Interviewer: The target is the LPS-assembly lipoprotein LptE, from the FCB group of bacteria.
Target sequence: MEPSEVKGGSVIPVYRSIRAGLLIVFAVGLSCSYGFRGSLPEHIQSVKIIHFRSRVTQYGLEQDLTSRVIEMIIRDGRLSIAVENQDSEIEGTVAQYTKTPYSYTSAEVVEEYKLEIRVDISFADLLQERDIIASESVTTWLVYDPDAESEIEARNRLLEESAEDIVRRCLSGW
Starting binder, a 79-residue minibinder: DNYNDRESKVELLDKKEYDDYYEYTFKYYIKEPGREKDDTITIKVFKKENDKSSEYYKELFYIMGLQEIYEIIKEDLNQ

Backbone model:
Amino acid sequence: MEPSEVKGGSVIPVYRSIRAGLLIVFAVGLSCSYGFRGSLPEHIQSVKIIHFRSRVTQYGLEQDLTSRVIEMIIRDGRLSIAVENQDSEIEGTVAQYTKTPYSYTSAEVVEEYKLEIRVDISFADLLQERDIIASESVTTWLVYDPDAESEIEARNRLLEESAEDIVRRCLSGW
Amino acid sequence: DNYNDRESKVELLDKKEYDDYYEYTFKYYIKEPGREKDDTITIKVFKKENDKSSEYYKELFYIMGLQEIYEIIKEDLNQ
């Protein structure tokens, strides 16, 4: 039995530290919402994330983006994920994914590539039946050295940054 | 394709019961090419929303690659 982090009477100092940590997490959970809740209408407390669509040929981009957006919204905590009777909906479409040369060596060989993804986003207020975001492109890009990492590694970094940009736009641009 | 290289682990750190919901805290680890996460997530499982949310949570954690989270919380989803 290991109650060392939660010991009975002597847990009061550890309890205060654990409770201070829990209070910080709990207060942050409540307080984290205050600034971002001020950016969201009070009537919107839940969101359904519609599985993103794709207009590009690369496999799996929309599934990966959907999962990352959901993860980030859950971690943000301002909106609950909902399956029915949701207050709002987010939809996205991967509209473009490109890899282009970005820099060259002195021998005119590609040294770096630019990866770019464009995602068209909509965000609907279902209670007031209006669009918070009617349609907006969120474009994210990065540069990578193919000798330092694979395109798949760079793509996964790009998808993480794209999901961050999407969530920031949805939750901060009200 | 890149799913073949994905490694994931989940550990339940804490579960608390409140009047209207359970609160789970998980530590999770995901590693794939170009992405590695070692983080925590806190999930509220509301007691009154269990009827239809179970399938959504199952699908949600499946697409996140964290199916073990669903397996841990599913008992409370059907209350």
């Amino acid at each position: 039995m290991e109650p060392s982090e939660v010991k009975g009477g002597s847990v009061i100092p550890v309890y205060r530290s654990i409770r201070a940590g829990l209070l910080i997490v709990f207060a942050v959970g409540l307080s984290c919402s205050y600034g971002f809740r001020g950016s969201l209408p009070e009537h919107i407390q839940s969101v359904k994330i519609i599985h993103f669509r794709s207009r590009v040929t690369q496999y799996g981009l929309e599934q990966d983006l959907t999962s990352r957006v959901i993860e980030m919204i859950i971690r943000d905590g301002r909106l609950s994920i909902a399956v029915e009777n949701q207050d709002s909906e987010i939809e996205g479409t991967v509209a473009q994914y490109t890899k282009t040369p970005y820099s060259y060596t002195s021998a005119e060989v590609v040294e770096e590539y630019k990866l770019e993804i464009r995602v068209d986003i909509s965000f609907a207020d279902l209670l007031q039946e209006r669009d918070i975001i009617a349609s907006e492109s969120v474009t994210t890009w990065l540069v990578y050295d193919p000798d330092a990492e694979s395109e798949i590694e760079a793509r996964n970094r790009l998808l993480e940054e794209s999901a961050e940009d999407i969530v920031r736009r949805c939750l901060s641009g009200w | 394709d890149n799913y073949n290289d994905r490694e994931s682990k989940v550990e339940l750190l804490d579960k608390k019961e409140y009047d209207d919901y359970y609160e789970y805290t998980f530590k999770y680890y995901i590693k794939e090419p170009g992405r590695e996460k070692d983080d925590t997530i806190t999930i509220k499982v509301f007691k009154k929303e269990n009827d239809k949310s179970s399938e959504y949570y199952k699908e949600l954690f499946y697409i996140m690659g964290l199916q073990e989270i669903y397996e841990i919380i599913k008992e409370d989803l059907n209350q």
Every gain, loss or absence of change discussed here is a computed estimate, as are the structures; none of it is measured. The first variant is R35I+I41L, both on the binder's strand 3. In the template, Arg35 forms salt bridges with the target's Glu71 and Glu160 but sits close to its Arg68, a like charge. Ile41 lies against the target's Ile74 and Arg75. Does R35I+I41L reduce the binder's affinity for the target?

Designer: No, it is predicted to raise it, by a clear step, so both mutations enter the template. Ile35 now rests against the target's Asn156, Arg157 and Glu160, and Leu41 keeps Ile74. One likely reason is that a positive charge no longer crowds the target's Arg68, while the binder's Lys37 still pairs with Glu71 and Glu160. The two mutations come together, so neither earns the credit alone.

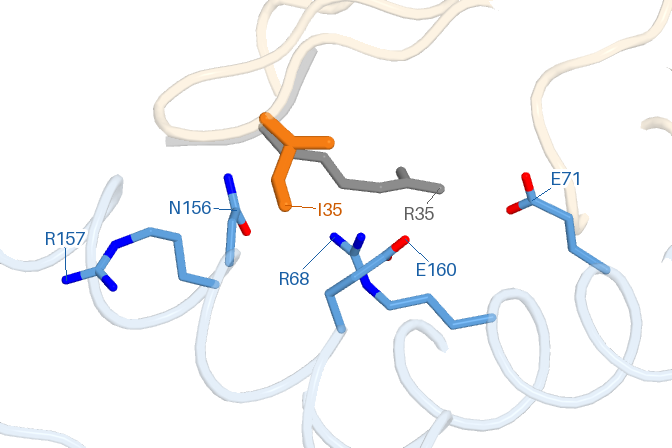
R35I, with the old side chain in gray, the new one in orange and the target's Arg68, Glu71, Asn156, Arg157 and Glu160 in blue. Dashes in these pictures mark polar contacts in a single prediction; only those that persist from model to model count as bonds in the text.

Interviewer: Next is G34M. Gly34 is in the loop before strand 3, with only slight contact to the target's Glu153 and Arg157. Does G34M weaken binding?

Designer: Yes, the prediction is that it does, and severely. The template stays as it was. With Met34, the model no longer settles on a reliable way of docking. Glycine has no side chain, so a plausible reason is that methionine's bulk doesn't fit where the loop passes the target.

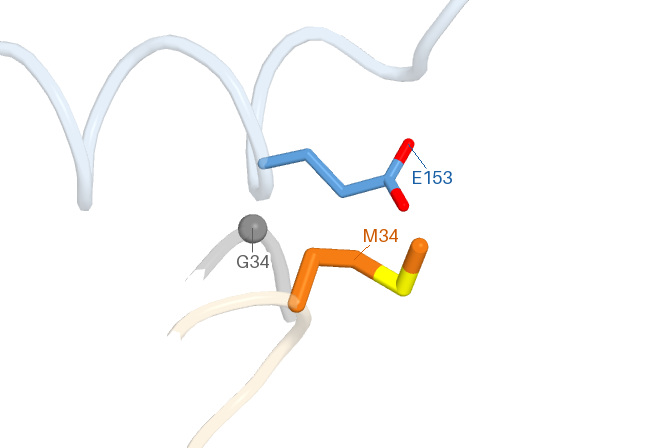
G34M, laid onto the earlier design's pose, beside the target's Glu153.

Interviewer: One residue back is Pro33. It sits against the target's Ile152 and Glu153, and its backbone hydrogen-bonds to the target's Asn156. Before I put P33Q on the order sheet, tell me: does it hurt binding to the target?

Designer: Yes, predicted binding suffers badly, and the template keeps Pro33. No trustworthy interface is modelled for Gln33, so there are no new contacts to read. Glutamine is polar and flexible where proline is nonpolar and rigid, which may cost the loop both its fit against Ile152 and its shape.

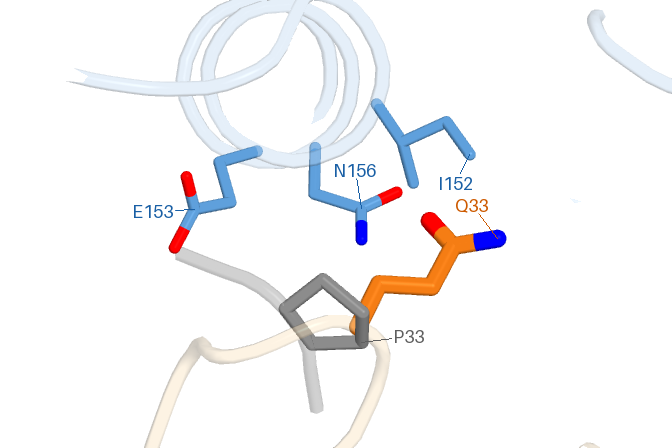
P33Q, laid onto the earlier design's pose, near the target's Ile152, Glu153 and Asn156.

Interviewer: Now N2M+K37A. Asn2, near the binder's start, has no lasting contact with the target in the current template. Lys37, on strand 3, forms salt bridges with the target's Glu71 and Glu160, though Arg68 and Arg75 are like charges nearby. Is binding gained or reduced with N2M+K37A?

Designer: Reduced, by a wide margin in the predictions, so neither mutation is kept. The model can't place this variant dependably. Alanine has no charge to offer the two target glutamates, which makes the loss of Lys37 the likelier cause, but the pair was never split.

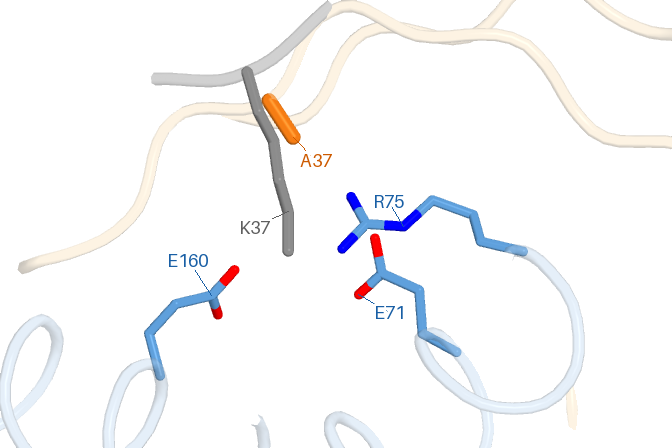
K37A, laid onto the earlier design's pose, near the target's Glu71, Arg75 and Glu160.

Interviewer: Back to Gly34, still only grazing the target's Glu153 and Arg157. Does G34Y reduce the binder's affinity for the target?

Designer: Yes, it is predicted to reduce it greatly, and glycine stays in the template. Once more the modelled complex is too uncertain to yield contacts for the new residue. Tyrosine is aromatic and methionine is not, yet both are large, so size looks like the shared problem.

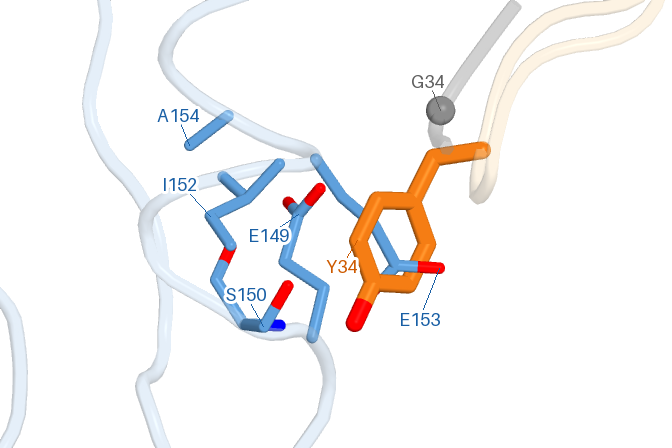
G34Y, laid onto the earlier design's pose, near the target's Glu149, Ser150, Ile152, Glu153 and Ala154.

Interviewer: Then N4Q, in the loop near the binder's start. Asn4 makes slight contact with the target's Asp64 and Asn156. Does N4Q weaken binding?

Designer: No, predicted binding looks unaffected. With nothing gained, the template keeps Asn4. Gln4 has no lasting contact with the target. The swap trades one neutral, polar side chain for a slightly longer one, at a position that probably contributes little.

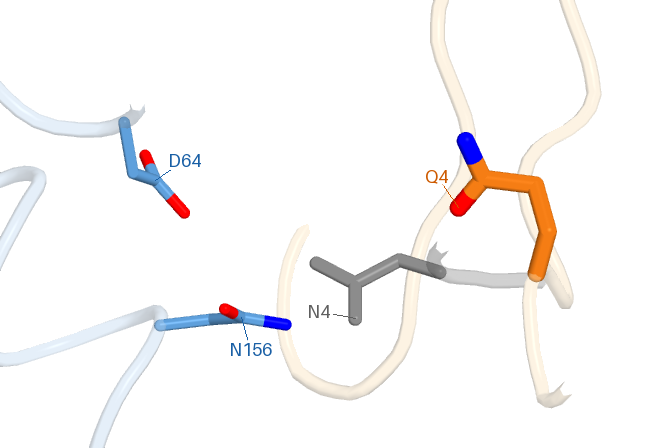
N4Q, near the target's Asp64 and Asn156.

Interviewer: A triple variant: N2S+P33V+I35F. Asn2 has no lasting target contact. Pro33 touches the target's Ile152 and Glu153 and has its backbone hydrogen bond to Asn156. Ile35 lies against Asn156, Arg157 and Glu160. Before I put N2S+P33V+I35F on the order sheet, tell me: does it hurt binding to the target?

Designer: Yes, binding is expected to suffer heavily, and all three mutations are dropped. The binder shifts on the target. Val33 keeps every contact Pro33 had, backbone hydrogen bond included, whereas Phe35 holds only Glu160. The larger aromatic ring may fit poorly at position 35, but the variant doesn't isolate it.

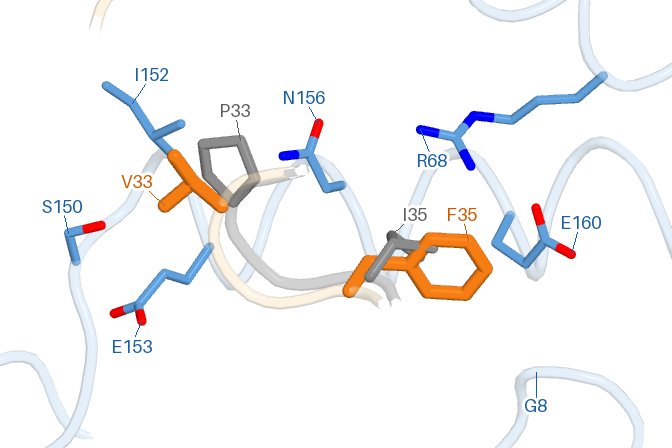
P33V+I35F, with the old binder laid onto the new pose, near the target's Gly8, Arg68, Ser150, Ile152, Glu153, Asn156 and Glu160.

Interviewer: D39Q is a single mutation on strand 3. Asp39 lies against the target's Arg75 and forms a salt bridge with it. Is binding gained or reduced with D39Q?

Designer: Gained, according to the predictions, and clearly, so Gln39 joins the template. It still lies along Arg75, now with a hydrogen bond in place of the salt bridge. The binder's Leu60 also picks up the target's Ile74 and Ile81. The contacts at position 39 don't explain why losing a salt bridge helps; the extra nonpolar contact at Leu60 may be part of it.

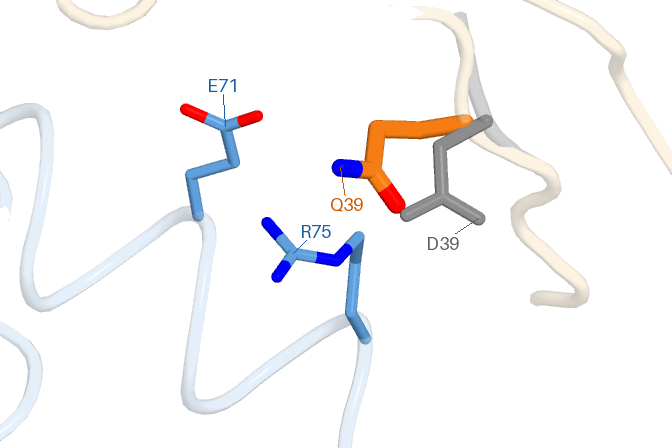
D39Q, near the target's Glu71 and Arg75.

Interviewer: Next, P33K+Y56L+L60Y. Pro33 has the contacts already described. On helix 1, Tyr56 rests on the target's Ile81 and Val83, and Leu60 on Ile70, Ile74 and Ile81. Does P33K+Y56L+L60Y reduce the binder's affinity for the target?

Designer: Yes, a large reduction is predicted, and the template is unchanged. The modelled docking falls apart, leaving no contacts to compare. Three contact residues change at once, so the blame can't be divided. Lysine does put a charge where proline met the target's Ile152, which may be one of the costs.

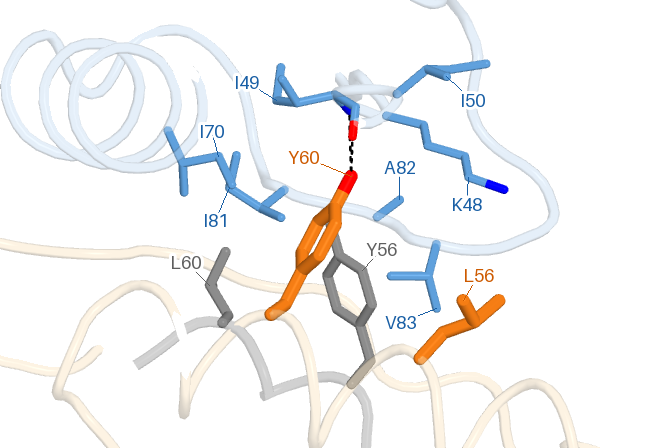
L60Y+Y56L, near the target's Lys48, Ile49, Ile50, Ile70, Ile81, Ala82 and Val83.

Interviewer: Another triple: N50S+L60I+I63N. Asn50, in the loop before helix 1, has no lasting target contact. Leu60 touches the target's Ile70, Ile74 and Ile81. Ile63 lies against Ser67, with a backbone hydrogen bond to it. Does N50S+L60I+I63N weaken binding?

Designer: No, it is predicted to strengthen it, by a clear step, and all three mutations enter the template. The pose shifts. Ser50 hydrogen-bonds to the target's Glu84, Ile60 keeps only Ile70, and Asn63 has just slight contact with Gln63 and Ser67. The binder's Lys52 now reaches Val83. The new polar contact at Glu84 may help, but the three mutations aren't separated.

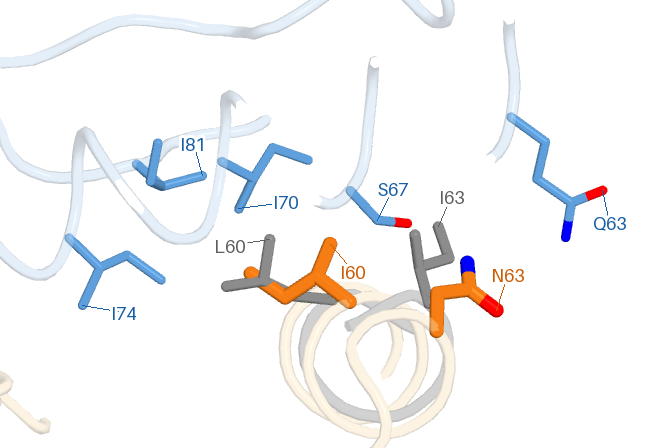
L60I+I63N, near the target's Gln63, Ser67, Ile70, Ile74 and Ile81.

Interviewer: Now strand 3 again, with I35V+L41E+I43R. Ile35 lies against the target's Asn156, Arg157 and Glu160, Leu41 against Ile74 and Arg75, and Ile43 has no lasting target contact. Before I put I35V+L41E+I43R on the order sheet, tell me: does it hurt binding to the target?

Designer: Yes, predicted binding suffers severely, so the template stands. No dependable complex is modelled. The likeliest fault is Glu41, which sets a charge against the target's nonpolar Ile74, even with Arg75 nearby. That remains a guess, since the other two mutations came with it.

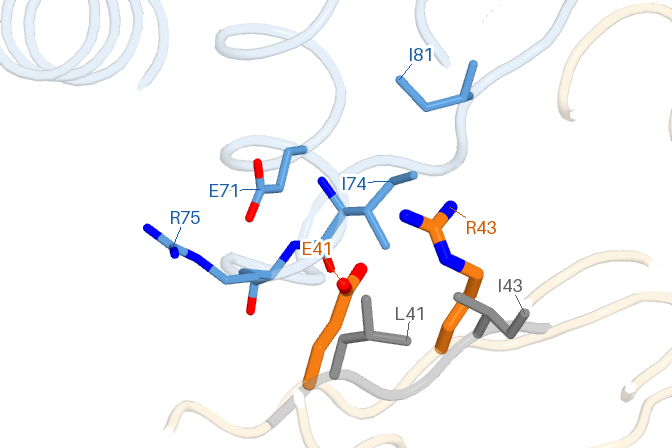
L41E+I43R, laid onto the earlier design's pose, near the target's Glu71, Ile74, Arg75 and Ile81.

Interviewer: R6Y+I35Y, then. Arg6, in the loop near the binder's start, forms a salt bridge with the target's Glu71, with Arg68 a like charge close by. Ile35 has the same contacts as before. Is binding gained or reduced with R6Y+I35Y?

Designer: Reduced, and strongly, in the predictions; neither mutation is carried forward. The model gives no interface worth reading. Tyr6 has no positive charge for Glu71, and Tyr35 is bulkier than isoleucine. Either could matter, and the variant can't say which.

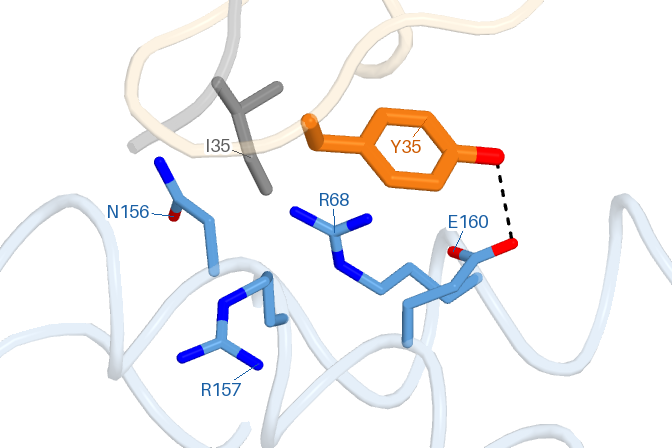
I35Y, near the target's Arg68, Asn156, Arg157 and Glu160.

Interviewer: E32Q+G34I+S50R changes three places. Glu32, on strand 2, forms a salt bridge with the target's Arg68 and has Glu160 close by as a like charge. Gly34 grazes Glu153 and Arg157. Ser50 hydrogen-bonds to Glu84. Does E32Q+G34I+S50R reduce the binder's affinity for the target?

Designer: Yes, the computed affinity drops sharply, and the template doesn't change. Here too, no docking is modelled with any certainty. Ile34 is the natural suspect, because bulky residues there fail on their own. Gln32 also gives up the charge that pairs with Arg68, so its share stays open.

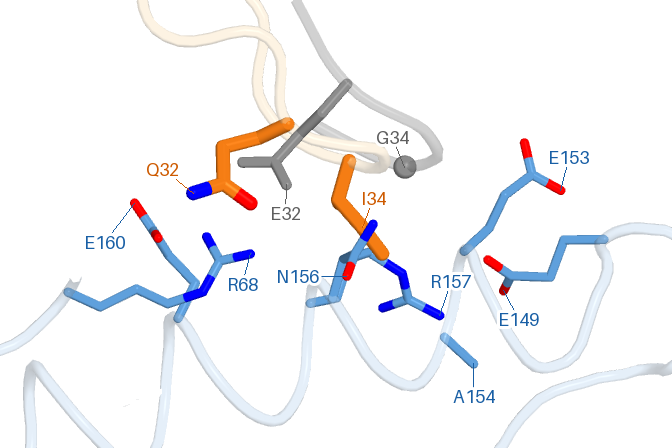
E32Q+G34I, laid onto the earlier design's pose, near the target's Arg68, Glu149, Glu153, Ala154, Asn156, Arg157 and Glu160.

Interviewer: K52H is a single mutation on helix 1. Lys52 lies against the target's Val83. Does K52H weaken binding?

Designer: Yes, it is predicted to, and by a lot, so Lys52 stays. His52 has no lasting contact with the target, and the pose shifts. The binder's Arg6 loses its salt bridge with Glu71, Tyr56 loses Ile81 and Met64 loses Ile70, though Tyr56 gains a hydrogen bond to the backbone of Ile49. Histidine is shorter than lysine, which may be why it doesn't hold Val83.

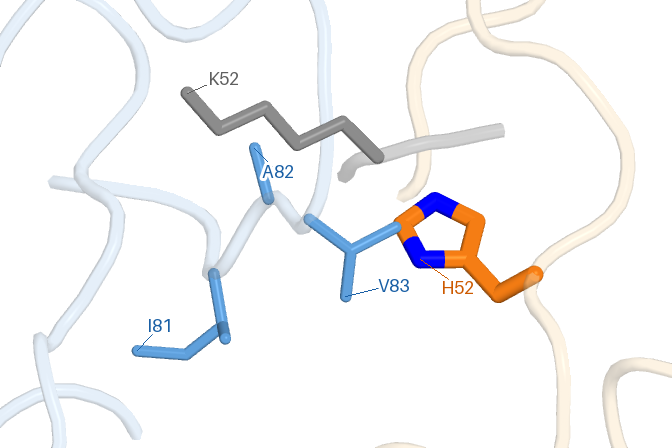
K52H, with the old binder laid onto the new pose, near the target's Ile81, Ala82 and Val83.

Interviewer: And Y56M, one turn along the same helix. Tyr56 touches the target's Ile81 and Val83. Before I put Y56M on the order sheet, tell me: does it hurt binding to the target?

Designer: Yes, binding is expected to suffer greatly, and the template keeps Tyr56. Met56 still meets Val83 but not Ile81, and the pose shifts. Pro33 loses the target's Ile152 and Met64 loses Ser67. Methionine is nonpolar too, so the aromatic ring itself seems to matter.

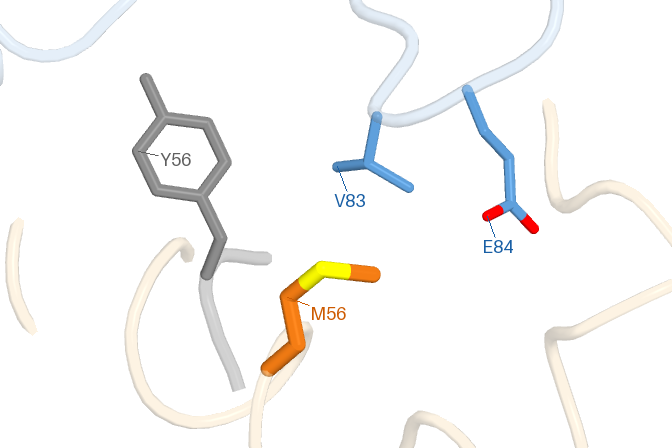
Y56M, with the old binder laid onto the new pose, near the target's Val83 and Glu84.

Interviewer: So which design stands at the end?

Designer: The template with R35I, I41L, D39Q, N50S, L60I and I63N. It is predicted to bind far better than the starting design, with a confidently modelled interface.
Final binder: DNYNDRESKVELLDKKEYDDYYEYTFKYYIKEPGIEKDQTLTIKVFKKESDKSSEYYKEIFYNMGLQEIYEIIKEDLNQ

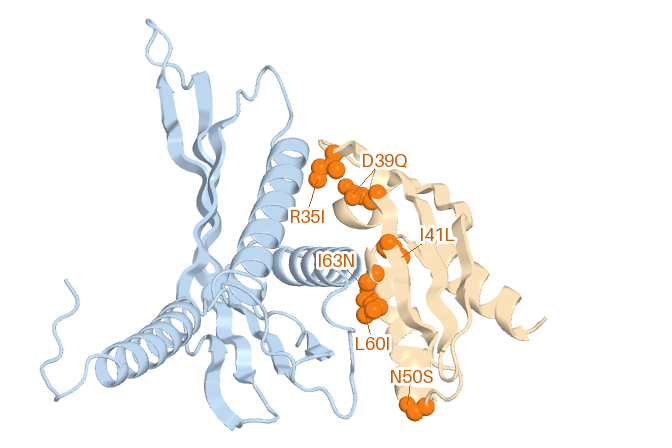
The whole final complex, with the target in pale blue, the binder in pale orange and the side chains that differ from the start as orange spheres.

Interviewer: What, then, does this target want from a binder?

Designer: The predictions favor a tight loop, a charge-matched strand and a helix with a nonpolar face. In the loop, keep Gly34: methionine and tyrosine each fail alone. Keep Pro33 too, since glutamine fails alone; valine and lysine fail only in company.

On the strands, the target's Glu71 and Glu160 favor a positive residue at 37, and Arg68 a negative one at 32, though neither position is tested alone. Arg6 also pairs with Glu71. At 39, neutral glutamine is favored over aspartate against Arg75. Isoleucine is the best-supported choice at 35, as valine, phenylalanine and tyrosine all sit in failed combinations. Position 41 faces Ile74 and appears to want a nonpolar side chain.

On the helix, keep Tyr56 and Lys52 near Ile81 and Val83; single mutations at both are costly. A small nonpolar residue suits 60, facing Ile70, and a small polar one at 50 can reach Glu84, both with the doubt that comes from grouped mutations. Above all, avoid bulk at 34, and be wary of removing charges that pair with the target or placing new ones against its nonpolar patches.